Designing a nanobody against a Halomonas sterol carrier protein

A surface rich in methionine poses a particular chemical problem. Its side chains are greasy and flexible, offering area to bury but little to fix a partner's orientation. A binder has to match that pliable shape while satisfying any polar groups it covers. The target here is such a surface on an SCP-2 family sterol carrier protein from Halomonas, and the binder is a nanobody of 120 residues.

Target sequence, possibly one domain of the protein: MTPSTLDKLQTRFDAQAASGMDEVFQFHFSDANSHYLVVKDGSLAVEEGEHDAPSVTLKMSTDTLKGVMNGEINGMTAFMTGKLKATGNVMLATKLGSLFPVG

Starting nanobody: QVQLQESGGGLVQPGGSLRLSCAASGLSGDLLAMSWYRQAPGKERELVATTIIEGGRLQYADSVKGRFTISRDNAKNTVSLQMNSLKPEDTAVYYCNLFMAEDNEPKHYWGQGTQVTVSS

Folding the sequences together gives this model.
């Protein structure tokens, strides 16, 4: 995963939308090292690696992530067509748009 | 049990119109999107139009933009596809699809399909 993608996650994070959350979003990329996001009480931490107990696991390519973050790909369309796969609490996948709104 | 009832397919001349309808019942999870797909003979199934439940956003394949309109009746869980200015290349079996989260599992439900034939 490139540093610019990580920077976009931190920059785009909406702390108000994350108020009261305590969730871990595990990302498995087809073309990069895994990362996970810890979203807790309006805070975001981005870590490399695997979390022991993620709330949801999301599988995709880094190109898919970039497209969703840039607004080039609708995230729900990616989810429904299989470019983004979710296991665990899959309803959390639907919240990524509010946590990381496209500016 | 999720059940999908499709209607509205048929034979039409180029330039004509058809309206497809799909009524969904027996939903046991969270509905995420309602869509129409199509599959022409010898081709892969393709997404035609989607209404995304959260936010009410609509998505269309480039080949149908400006000619097809998807709409949803929220109270009835019915999705429709108005197809105008039909072309022979629109000939396909059209499938209604529900994208659901059931017990935290994403699932697709498919209708039986309805044939649309555009022929002079």

Every structure and every verdict on binding here comes from a model, with nothing measured. Residues are numbered sequentially along each chain, without an antibody numbering scheme.

On the target, Met76, Thr77, Phe79, Met80, Val90, Met91 and Thr94 lie in helices, Ala86 in a strand, and Asn74 and Gly88 in loops. The nanobody meets them mainly through its three variable loops, CDR1, CDR2 and CDR3. Each variant makes replacements in the best design so far and is compared with it.

1. Pro106Arg, in CDR3, makes predicted affinity fall sharply. The binder's proline rests against target Phe79 and Val90, whereas the arginine variant has no reliable modelled pose. A long, charged side chain is probably hard to accommodate on this nonpolar patch. Proline stays.

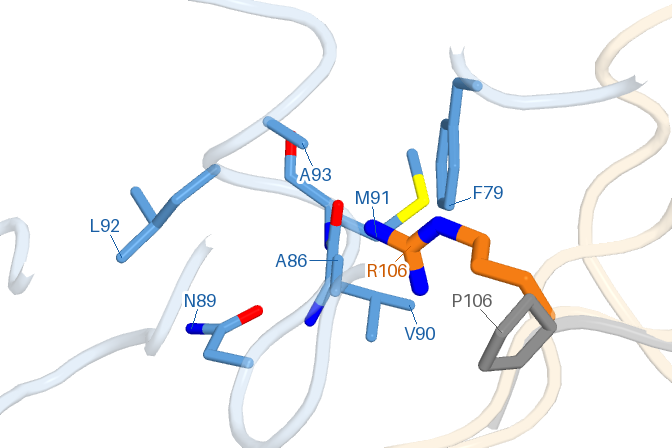
Pro106Arg laid onto the earlier design's pose near Phe79, Val90 and Met91, with the old side chain gray, the new one orange and target residues blue. Only one of the repeated predictions is pictured each time, with dashes for its possible hydrogen bonds; the text follows the consensus of the predictions, so the two can differ.

2. With His108Gln, also in CDR3, the modelled interaction gets much weaker. Histidine lies against target Met80 and hydrogen bonds to its backbone. Glutamine can form hydrogen bonds too, yet the model cannot place this variant with confidence. The ring's shape and bonding geometry may both matter, and histidine is kept.

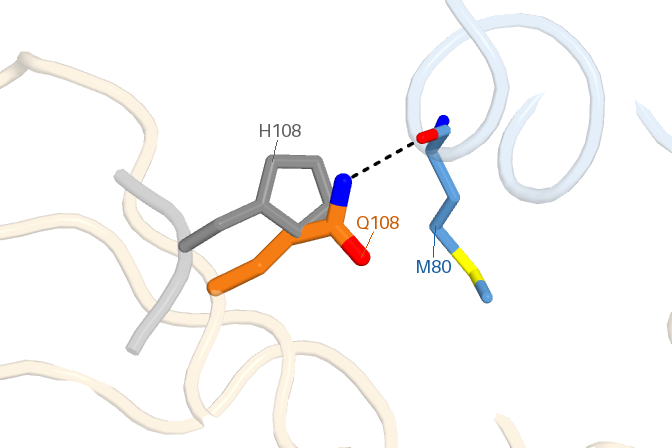
His108Gln beside target Met80.

3. Asn104Gly, in CDR3, has a positive predicted effect. Asparagine only leans on target Gly88, but glycine makes a backbone-to-backbone hydrogen bond with it. The loop plausibly settles into a better position, even though framework Leu47 loses touch with target Met80. Gly104 is carried forward.

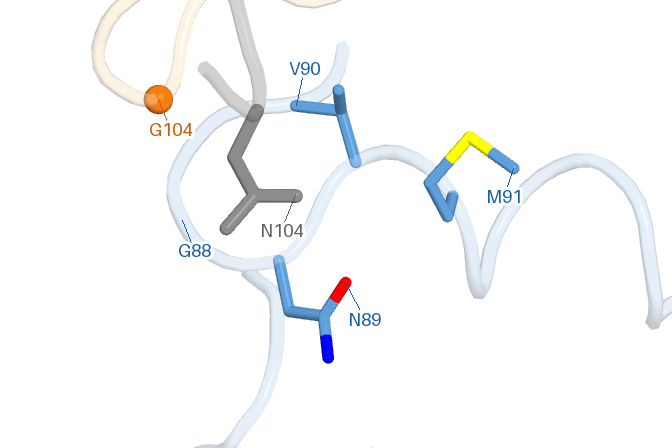
Asn104Gly with target Gly88, Asn89, Val90 and Met91.

4. Ser35Arg, at the end of CDR1, is far inferior by the score. The small serine just grazes target Met80, and with arginine no dependable complex emerges. The likely difficulty is forcing bulk and charge in beside a methionine that other binder residues already surround. Serine remains.

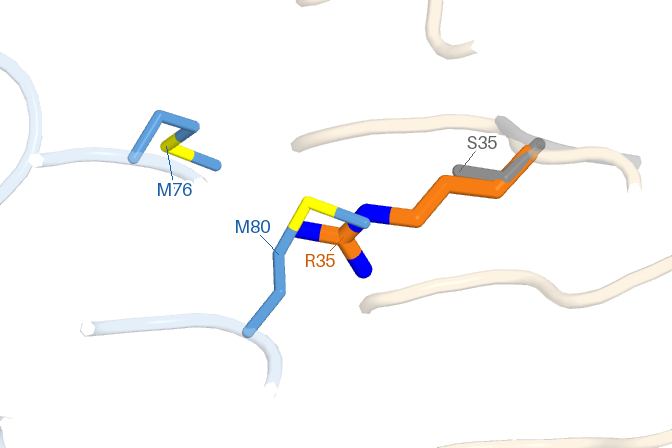
Ser35Arg laid onto the earlier design's pose near target Met76 and Met80.

5. The Asp30Met/Phe99Tyr variant is much less likely to bind, by the model. Before the change, Asp30 in CDR1 hardly reaches target Met91, while Phe99 in CDR3 nestles among Met76, Phe79 and Met80. Afterwards the pose is too uncertain to read. A hydroxyl in that greasy cluster is a reasonable suspect, but this pair cannot separate the two effects. Neither replacement is kept.

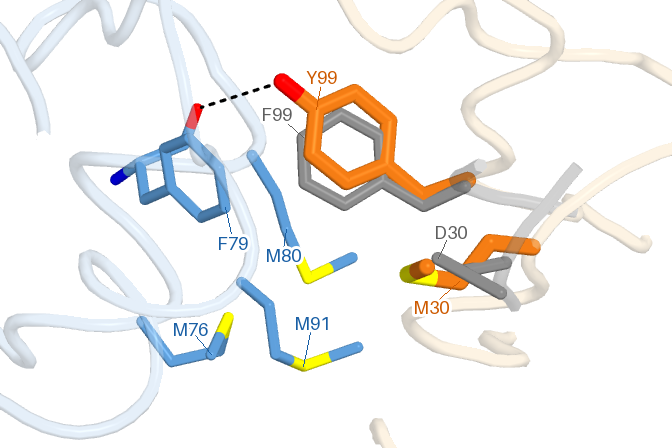
Asp30Met/Phe99Tyr with target Met76, Phe79, Met80 and Met91.

6. Predicted affinity falls with Leu32Phe, in CDR1. Leucine touches target Phe79 and Met91; phenylalanine keeps both and extends to Val90 and Thr94, and binder Glu54 gains a hydrogen bond to Thr94. However, binder Phe99 loses target Met76, and Gly104 loses its bond to Gly88. The larger ring seems to win local contact by displacing the rest of the interface, so leucine stays.

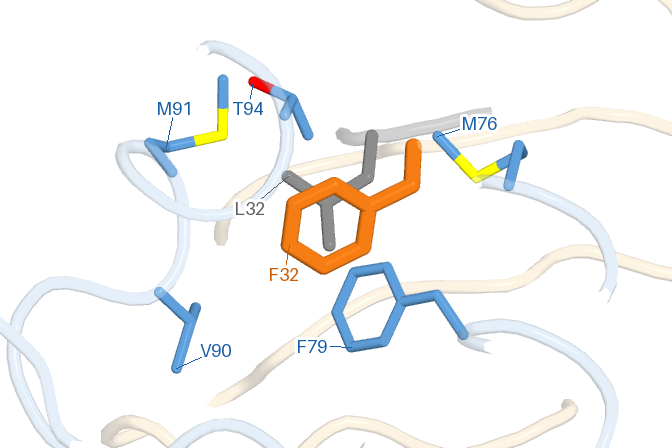
Leu32Phe among target Met76, Phe79, Val90, Met91 and Thr94.

7. Phe99Tyr, now on its own, weakens the modelled interaction. Tyrosine holds on to target Phe79 and Met80 and hydrogen bonds to the Phe79 backbone, but gives up Met76. The new bond apparently does not repay the lost nonpolar contact and the cost of taking a hydroxyl out of water. The decline is milder than in variant 5, suggesting that Met30 added to the harm there. Phenylalanine is retained.

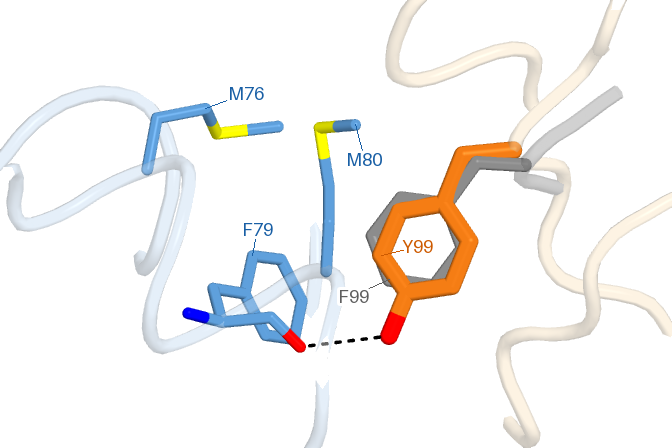
Phe99Tyr with target Met76, Phe79 and Met80.

8. For Leu32Val, the predicted effect is strongly negative. The shorter valine still reaches target Met91 but no longer Phe79, and binder Phe99 again loses Met76. Taken with variant 6, this suggests a space with a preferred size, which phenylalanine overfills and valine leaves partly empty. Leu32 stays in place.

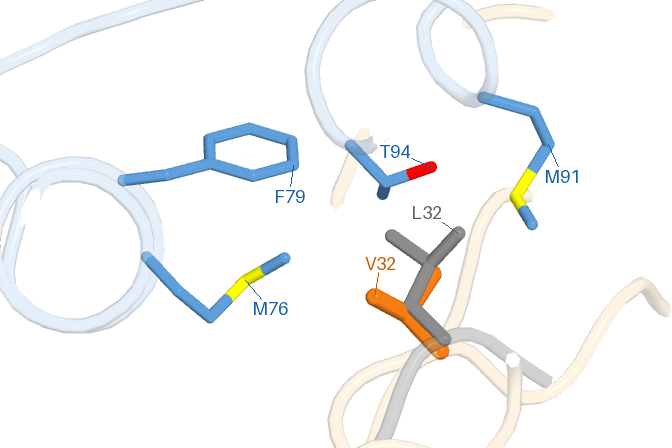
Leu32Val near target Met76, Phe79, Met91 and Thr94.

9. Asp30Asn/Pro106Phe raises predicted affinity. Proline by now contacts only target Phe79, whereas phenylalanine spans Phe79, Ala86, Val90 and Thr94. The uncharged Asn30 also sits more closely against Met91 than aspartate does. Elsewhere in the binder, Leu32 shifts from Phe79 to Met76, Ala101 meets Met91, and Gln59 trades a hydrogen bond to Asn74 for simple contact. Wider nonpolar coverage is an attractive explanation, though neither replacement is tested alone. Both are carried forward.

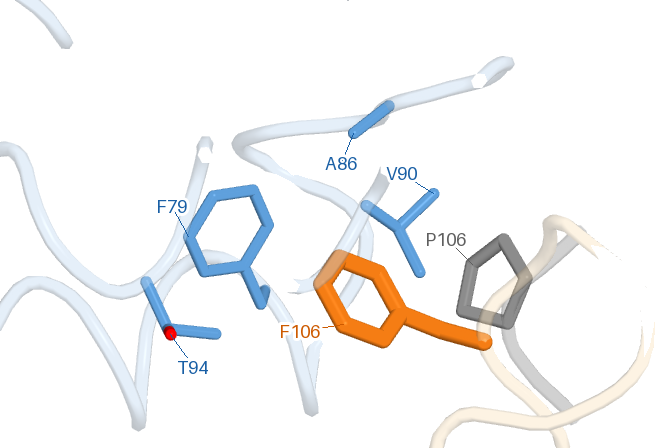
Pro106Phe with target Phe79, Ala86, Val90 and Thr94.

10. With Gly104Thr, the nanobody is more likely to bind, by the model. Threonine preserves the backbone hydrogen bond to target Gly88 and adds close contact with that residue. The benefit of glycine in variant 3 therefore probably owes more to this bond than to the absence of a side chain. Threonine, which may also steady the loop, joins the best design so far.

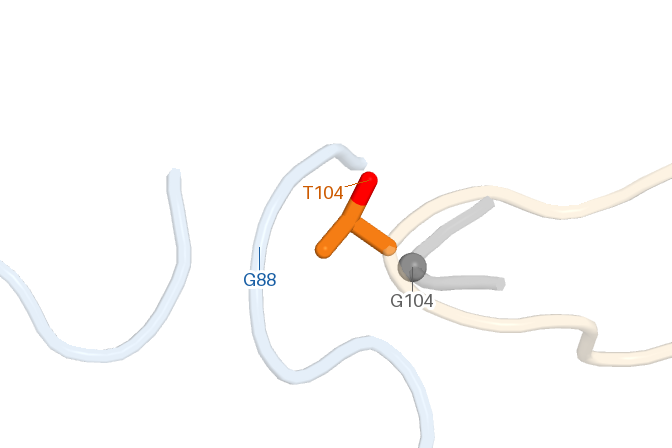
Gly104Thr beside target Gly88.

11. Phe106Met/His108Tyr is inferior by the score. Met106 keeps target Phe79 and Val90 but lets go of Ala86 and Thr94. Tyr108 maintains histidine's contact and backbone bond with Met80 and also bonds to the Phe79 backbone, while binder Gln59 parts from target Asn74. An added hydrogen bond again accompanies a poorer prediction, although either replacement could be responsible. Both are dropped.

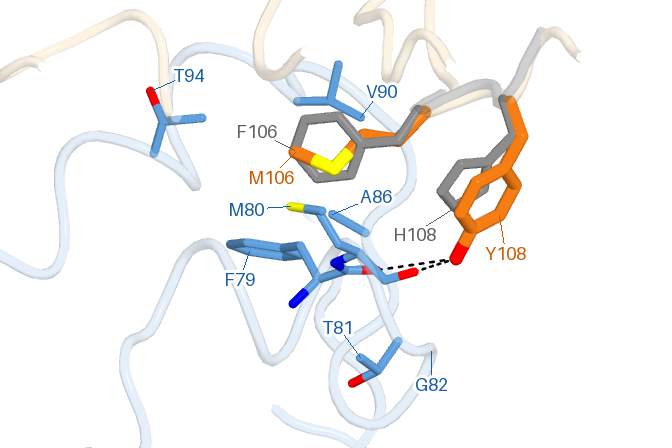
Phe106Met/His108Tyr near target Phe79, Met80, Ala86, Val90 and Thr94.

12. Glu105Thr/Phe106Met leaves predicted affinity about the same. Position 105, in CDR3, only brushes target Ala86 and Val90 with either side chain, and Met106 again covers just Phe79 and Val90. Unless Thr105 hides a loss, methionine is an adequate nonpolar substitute at 106, which points to Tyr108 as the likelier liability in variant 11. The best design so far is unchanged.

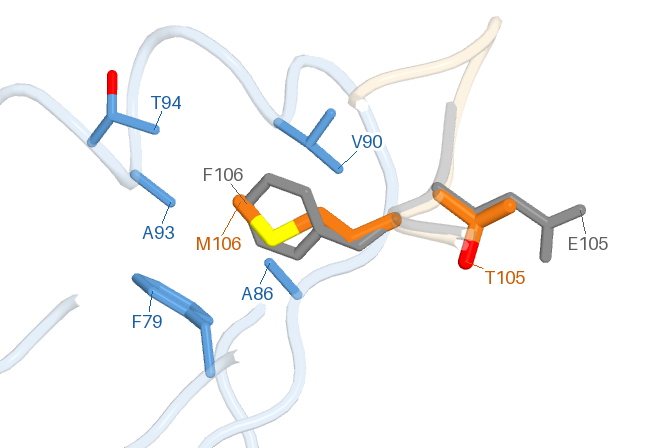
Glu105Thr/Phe106Met near target Phe79, Ala86, Val90 and Thr94.

13. The modelled interaction gets stronger with Thr50Trp/Ala101Pro. In CDR2, threonine touches only target Met80, while tryptophan lies across Met80 and Thr77 and hydrogen bonds to the latter. A broad ring bearing a hydrogen-bond donor suits a methionine next to a threonine. In CDR3, Pro101 keeps alanine's contact with Met91 and may stiffen the loop. Binder Asn30 and Gln59 lose their contacts with Met91 and Asn74, respectively. The gain belongs to the pair, and both replacements are kept.

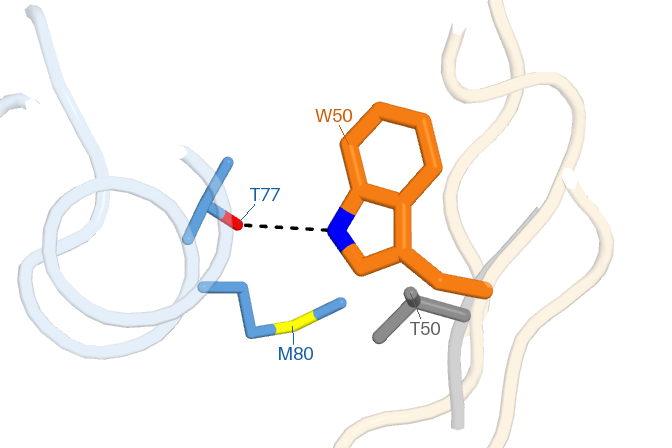
Thr50Trp with target Thr77 and Met80.

14. Predicted affinity drops steeply with Trp50Tyr/Phe99Asp. The change removes both the tryptophan over target Thr77 and Met80 and the phenylalanine among Met76, Phe79 and Met80, and the model finds no convincing docked arrangement. Burying a carboxylate at 99 would be costly, given that even tyrosine is disfavored there, but the share due to Tyr50 is unknown. The pair is discarded.

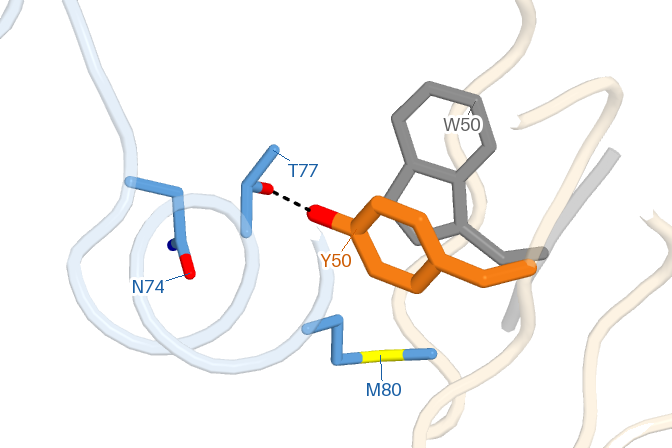
Trp50Tyr near target Asn74, Thr77 and Met80.

15. The predicted effect of Pro101Ala/Thr104Asn, a return to two starting residues, is negative. Ala101 still touches target Met91, a residue that binder Asn30 regains and Leu32 loses. Asn104 touches Gly88 but lacks the backbone hydrogen bond, as it does in the starting design. That agrees with variants 3 and 10, though losing proline may contribute too. Pro101 and Thr104 remain.

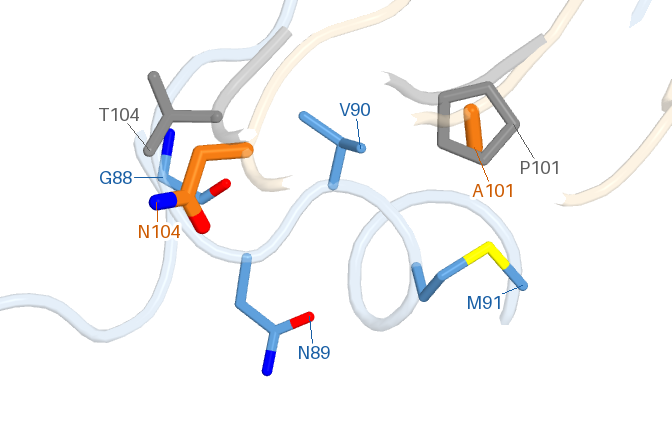
Pro101Ala/Thr104Asn with target Gly88, Asn89, Val90 and Met91.

16. Asp103His/His108Met, both in CDR3, makes binding far less likely, by the model. Position 103 stays at the fringe of target Gly88. Met108 keeps the contact with Met80, but its side chain cannot make histidine's bond to the backbone. Binder Tyr37 takes up a bond to that backbone, while Phe106 loses target Thr94. Given the other variants at 108, losing histidine is the likelier cause, although it is not isolated here. Neither replacement is adopted.

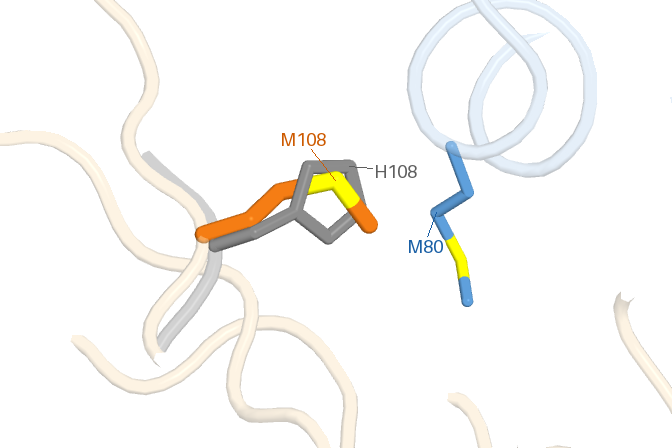
His108Met beside target Met80.

The best design overall is variant 13, which differs from the start by Asp30Asn/Thr50Trp/Ala101Pro/Asn104Thr/Pro106Phe. It is far superior to the starting nanobody by the score, and its interface is modelled with confidence.

Final nanobody: QVQLQESGGGLVQPGGSLRLSCAASGLSGNLLAMSWYRQAPGKERELVAWTIIEGGRLQYADSVKGRFTISRDNAKNTVSLQMNSLKPEDTAVYYCNLFMPEDTEFKHYWGQGTQVTVSS

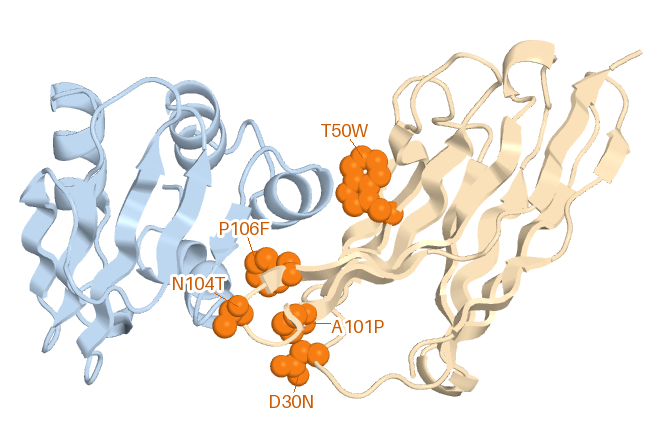
The whole final complex, with the target pale blue, the binder pale orange and side chains that differ from the start as orange spheres.

For this target, the predictions favor well-fitted nonpolar cover over Met76, Phe79, Met80 and Met91. On the binder, that means phenylalanine at 99 and a mid-sized leucine at 32, supported by Ala33 against target Met80 and Ile52 against Met76. Position 106 suits a sizeable nonpolar side chain facing target Phe79 and Val90, either phenylalanine or perhaps methionine. Trp50 and Pro101 are favored as a pair, and Asn30 has support only alongside Phe106.

The favored polar links join binder His108 to the backbone of target Met80, the Thr104 backbone to Gly88, and Trp50 to Thr77. The predictions argue against arginine at 35 or 106, polar groups at 99, a larger or smaller residue at 32, asparagine at 104, and giving up histidine at 108. An extra contact or hydrogen bond is no guarantee of a predicted gain, especially when it unsettles the packing around the target's methionines.